Client: The site on this DinB family protein from a Chloroflexota bacterium mixes greasy helical surfaces with charged side chains. How does a 72-residue minibinder cover the first while accommodating the second?

The target is: MGLKRKITEFVAGLFLERPTQDKSYAELAQQLEEAGQSIEARLSERKYTEFNHRVLTHIIGIECWGQSRLRVFLGDPFVQDEYNGYRPARDVPWDELVGQFASTRSETISLARGLNSASVAPDKTVLHNQLGSLSARAWLRYLQTHASREIMQVR

The starting binder is: SLAALNINFDEADEPGSPASQLASAFMALFSGESADDDDDDDDDDAEYRRSRLSEAQQEELYEQMLQLMLNA

Consultant: Mutation by mutation, each judged against the parent sequence, the best design so far. All structures and binding outcomes here are computed predictions, not laboratory measurements. Mutated residues are the binder's, and the residues they touch are the target's.

Client: In binder helix 2, F26 nestles against V11, A12, F15, L16 and L131. Would you expect F26->R to loosen the hold?

Consultant: Yes, the predicted hold loosens drastically. No reliable bound arrangement emerges, probably because this oily patch cannot compensate for burying a charge.

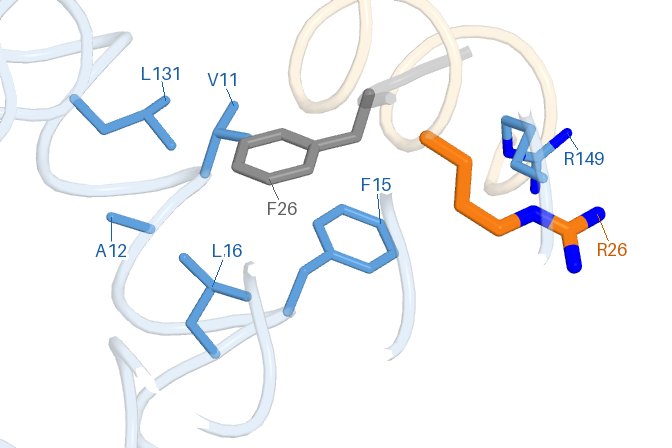
F26->R near target V11, F15, L16 and L131, with the old side chain gray, the new one orange and target residues blue. Only one of the repeated predictions is pictured each time, with dashes for its possible hydrogen bonds; some don't hold up in repeat predictions, and the text doesn't count them.

Client: D45, in helix 3, forms salt bridges with R54 and R90. Indicate whether D45->S raises, lowers or preserves binding.

Consultant: It preserves predicted binding. Serine hydrogen-bonds to R54, so the charge seems dispensable. The parent sequence stays.

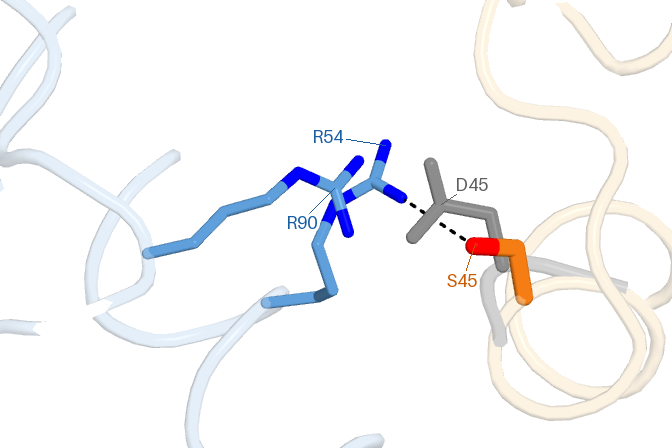
D45->S with target R54 and R90.

Client: Loop residue F9 rests on L14 and F15. Tell me plainly whether F9->Y helps or harms.

Consultant: It helps in the prediction and joins the parent sequence. Tyrosine touches the same pair, so its contacts don't explain the gain.

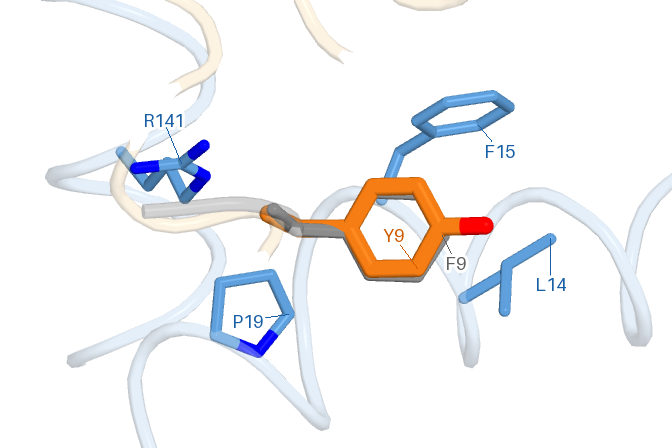
F9->Y with target L14 and F15.

Client: M69, in helix 4, lies against I7 and F10. How does M69->F stack up against the parent sequence?

Consultant: Behind it in predicted binding. The ring adds contact with K6, but binder A12 and S20 lose their hydrogen bonds to target R149. The rigid side chain may shift the binder's seating.

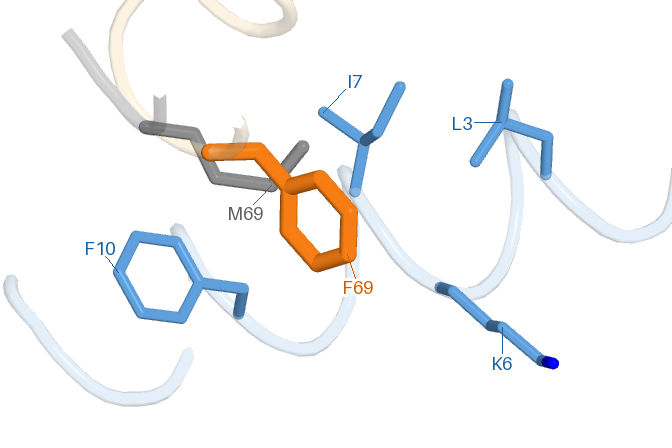
M69->F with target K6, I7 and F10.

Client: L68, also in helix 4, touches F10. Rate L68->M: helps, hurts or neutral?

Consultant: Neutral, as modelled, so it isn't kept. Methionine touches F15 instead, apparently trading one greasy contact for another.

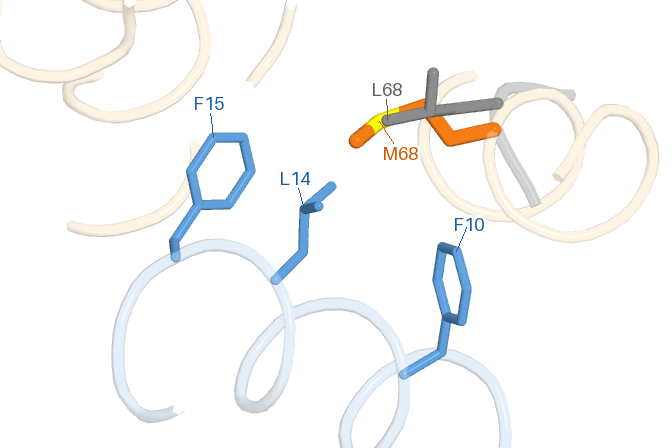
L68->M with target F10 and F15.

Client: Loop residue G32 hydrogen-bonds to Q130 through its backbone. Would you expect G32->D to loosen the hold?

Consultant: Yes, the modelled hold loosens. Aspartate bonds to Q130 and touches Y83, but binder F26 loses contact with target F15 and L16. The loop may need glycine's flexibility.

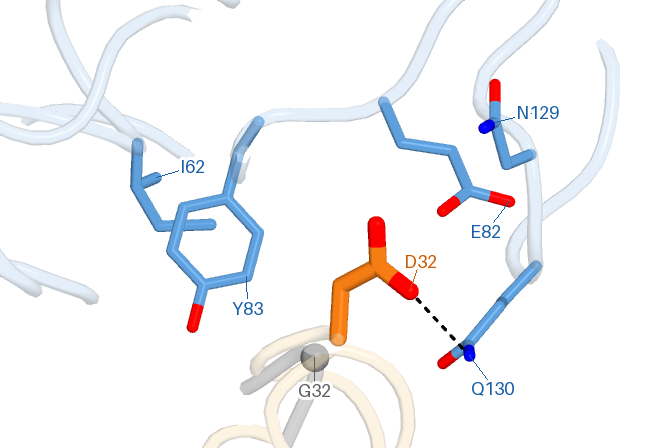
G32->D with target Y83 and Q130.

Client: F30, in helix 2, contacts T8 and L131, and its backbone bonds to Y142. Indicate whether F30->Y raises, lowers or preserves binding.

Consultant: It lowers predicted binding. Tyrosine leans on L131 and Y142, but the backbone bond disappears, as do those from binder A12 and S20 to target R149. Perhaps there is too little room for the hydroxyl.

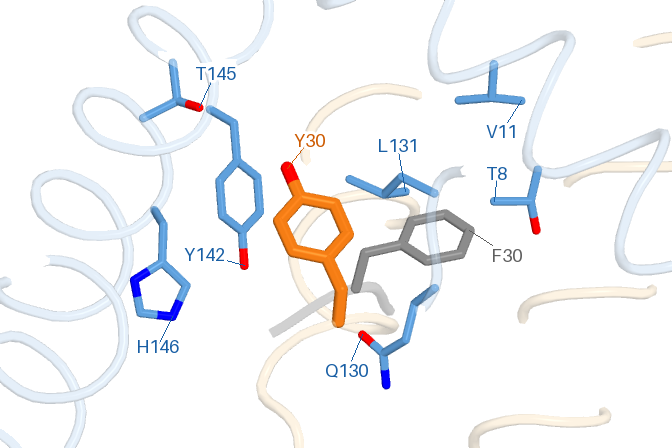
F30->Y with target T8, L131 and Y142.

Client: A23, in the same helix, only grazes F15 and R149. Tell me plainly whether A23->F helps or harms.

Consultant: It helps predicted binding and joins Y9 in the parent sequence. The ring reaches F15, L16, R141, T145 and R149, probably filling space that alanine leaves empty. Arginine's long stem and flat tip can both lie against an aromatic ring.

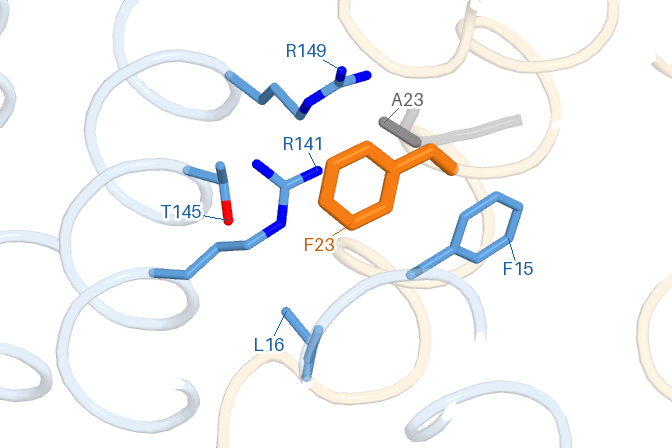
A23->F with target F15, L16, R141, T145 and R149.

Client: Loop residue R52 forms a salt bridge with E150. How does R52->N compare with the parent sequence?

Consultant: It falls behind in the prediction. Asparagine merely brushes Q153, and seemingly lacks the reach and charge to pair with E150.

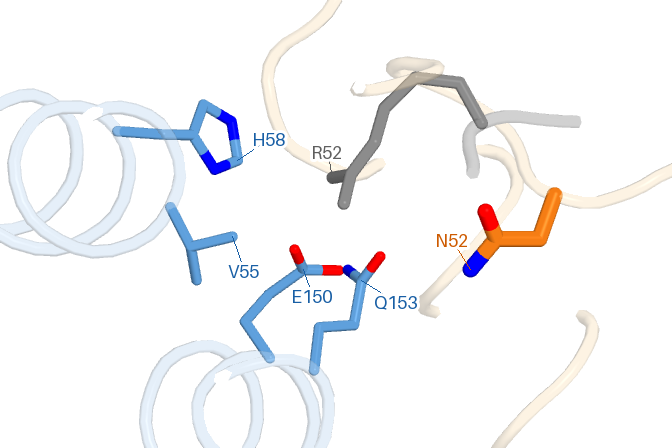
R52->N with target E150 and Q153.

Client: Y62, in helix 4, lies against K4. Rate Y62->R: helps, hurts or neutral?

Consultant: It hurts predicted binding badly, leaving no trustworthy complex. The ring's packing along the lysine may matter more than that modest contact suggests.

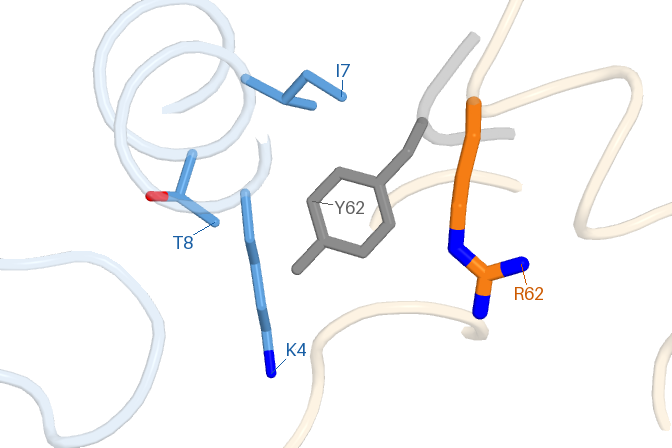
Y62->R with target K4, I7 and T8.

Client: Loop residue E33 touches and hydrogen-bonds to Y83, while its backbone bonds to Q130. Would you expect E33->Y to loosen the hold?

Consultant: Yes, it is predicted to loosen. Tyrosine settles against W65 and Q130 and gives up both hydrogen bonds, which the new packing apparently cannot replace.

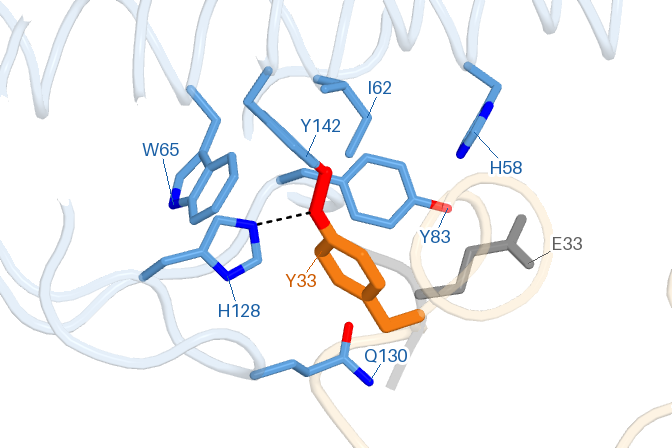
E33->Y with target W65, Y83 and Q130.

Client: In the current parent sequence, Y9 just skims F15. Indicate whether Y9->L raises, lowers or preserves binding.

Consultant: It preserves computed binding. Leucine contacts L14 and F15, suggesting that a ring is optional here. Y9 stays.

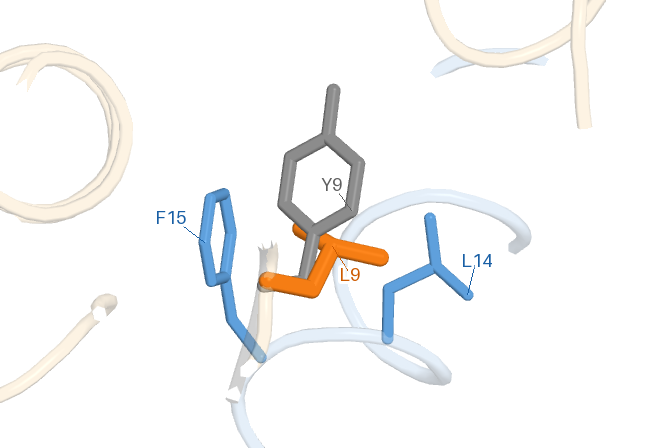
Y9->L with target L14 and F15.

Client: Back to Y62, against K4. Tell me plainly whether Y62->D helps or harms.

Consultant: It harms predicted binding severely, again with no dependable bound arrangement. Since both charges fare poorly, repulsion from K4 cannot be the whole story. The position likely needs a broad, uncharged surface.

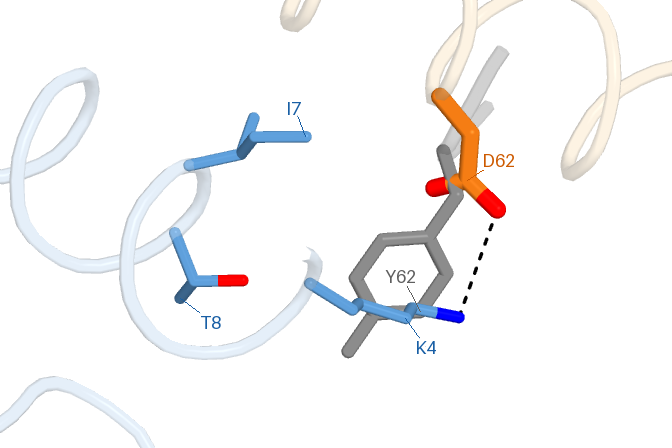
Y62->D with target K4, I7 and T8.

Client: F30 now contacts T8, Q130 and L131, with its backbone bond to Y142. How does F30->Q stack up against the parent sequence?

Consultant: Roughly level in the prediction, so it isn't adopted. Glutamine retains only L131, while binder F26 gains target T8 and loses F15 and L16. The ring at position 30 seems to offer little net benefit.

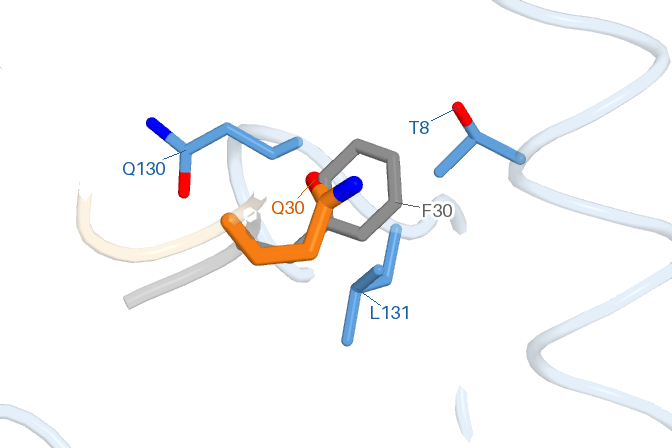
F30->Q with target T8, Q130 and L131.

Client: With those same F30 contacts at stake, rate F30->G: helps, hurts or neutral?

Consultant: It helps predicted binding and enters the parent sequence. Glycine keeps the backbone bond to Y142, and binder F26 and Y62 both gain contact with target T8. Removing bulk may let these neighbors settle closer, which fits tyrosine doing worse here and glutamine breaking even.

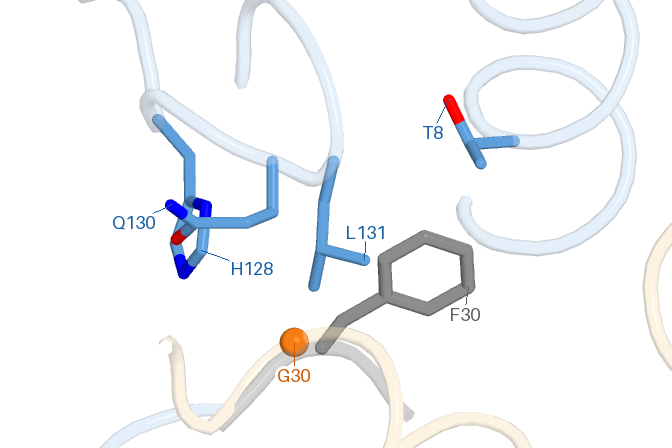
F30->G with target T8, Q130 and L131.

Client: A72, at the binder's tail, touches F10. Would you expect A72->L to loosen the hold?

Consultant: No, the predicted hold is unchanged, and alanine stays. Leucine finds only F10 too, so its extra bulk probably goes unused.

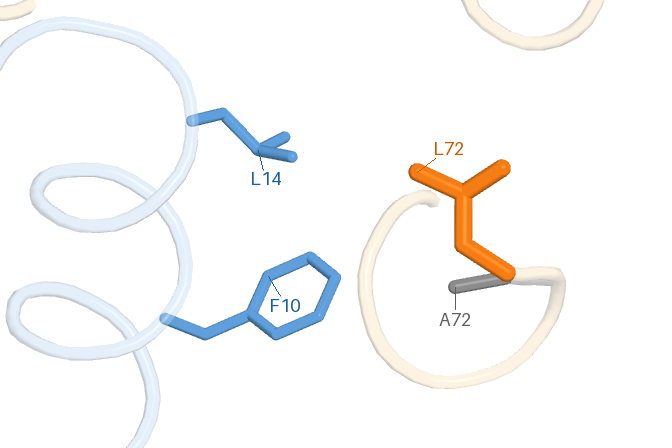
A72->L with target F10 and L14.

Client: Y48, in helix 3, contacts F51, R54 and V55 and hydrogen-bonds to R87. Indicate whether Y48->W raises, lowers or preserves binding.

Consultant: It preserves modelled binding. Tryptophan keeps R54 and V55 and adds H58, perhaps offsetting the loss of F51 and R87. Y48 remains.

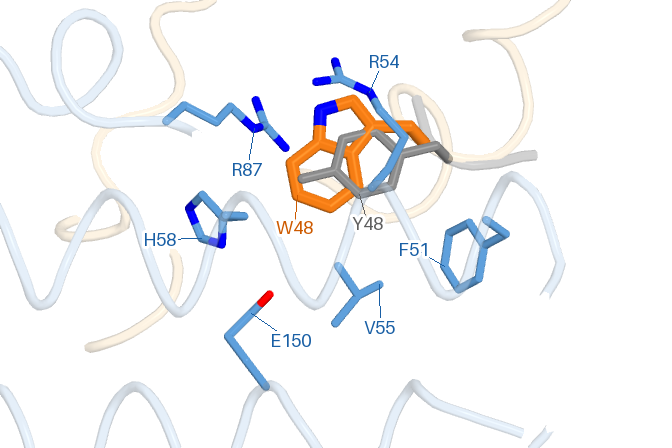
Y48->W with target F51, R54, V55, H58 and R87.

Client: E47, next door, touches F51 and forms a salt bridge with R155. Tell me plainly whether E47->L helps or harms.

Consultant: Neither, really, in the prediction, so E47 stays. Leucine keeps the F51 contact, and the lost salt bridge appears to count for little.

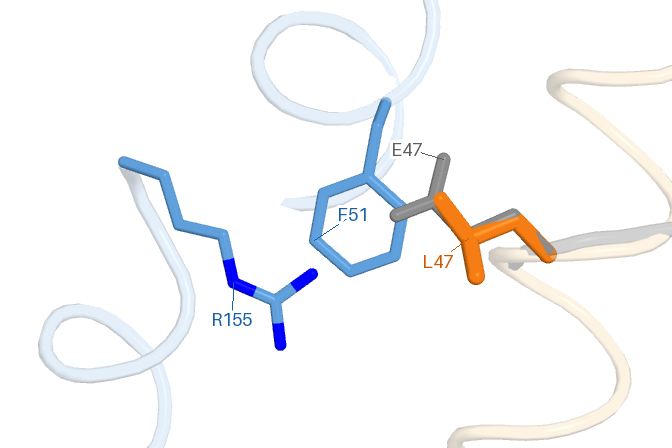
E47->L with target F51 and R155.

Client: Which design comes out best across the rounds?

Consultant: F9->Y/A23->F/F30->G, predicted to bind far better than the starting binder, with a confidently modelled interface.

Its sequence is: SLAALNINYDEADEPGSPASQLFSAFMALGSGESADDDDDDDDDDAEYRRSRLSEAQQEELYEQMLQLMLNA

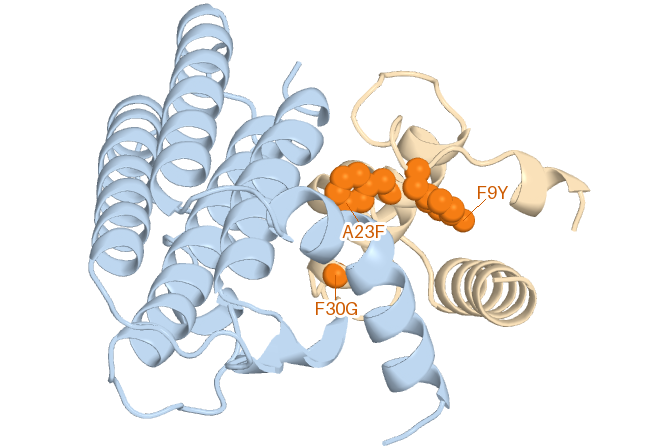
The whole final complex, with the target pale blue, the binder pale orange and the changed positions 9, 23 and 30 as orange spheres.

Client: So what does this target want from a binder?

Consultant: The predictions favor well-placed aromatic rings: binder F26 on the oily patch around target V11, L16 and L131, binder F23 between target F15 and R149, and binder Y62 against target K4 and T8. Binder M27, M65 and L66 add greasy contacts, though no round tests them. Position 9 does well with tyrosine or leucine, and position 69 prefers methionine to phenylalanine. Glycine is favored at 30 and, over aspartate, at 32.

Among polar contacts, the predictions favor keeping binder R52 paired with target E150, and binder E33 bonded to target Y83. The salt bridges from binder D45 and E47 are each expendable, and positions 48, 68 and 72 tolerate the swaps tried. Avoid charge at binder positions 26 and 62 above all, and extra bulk at 30.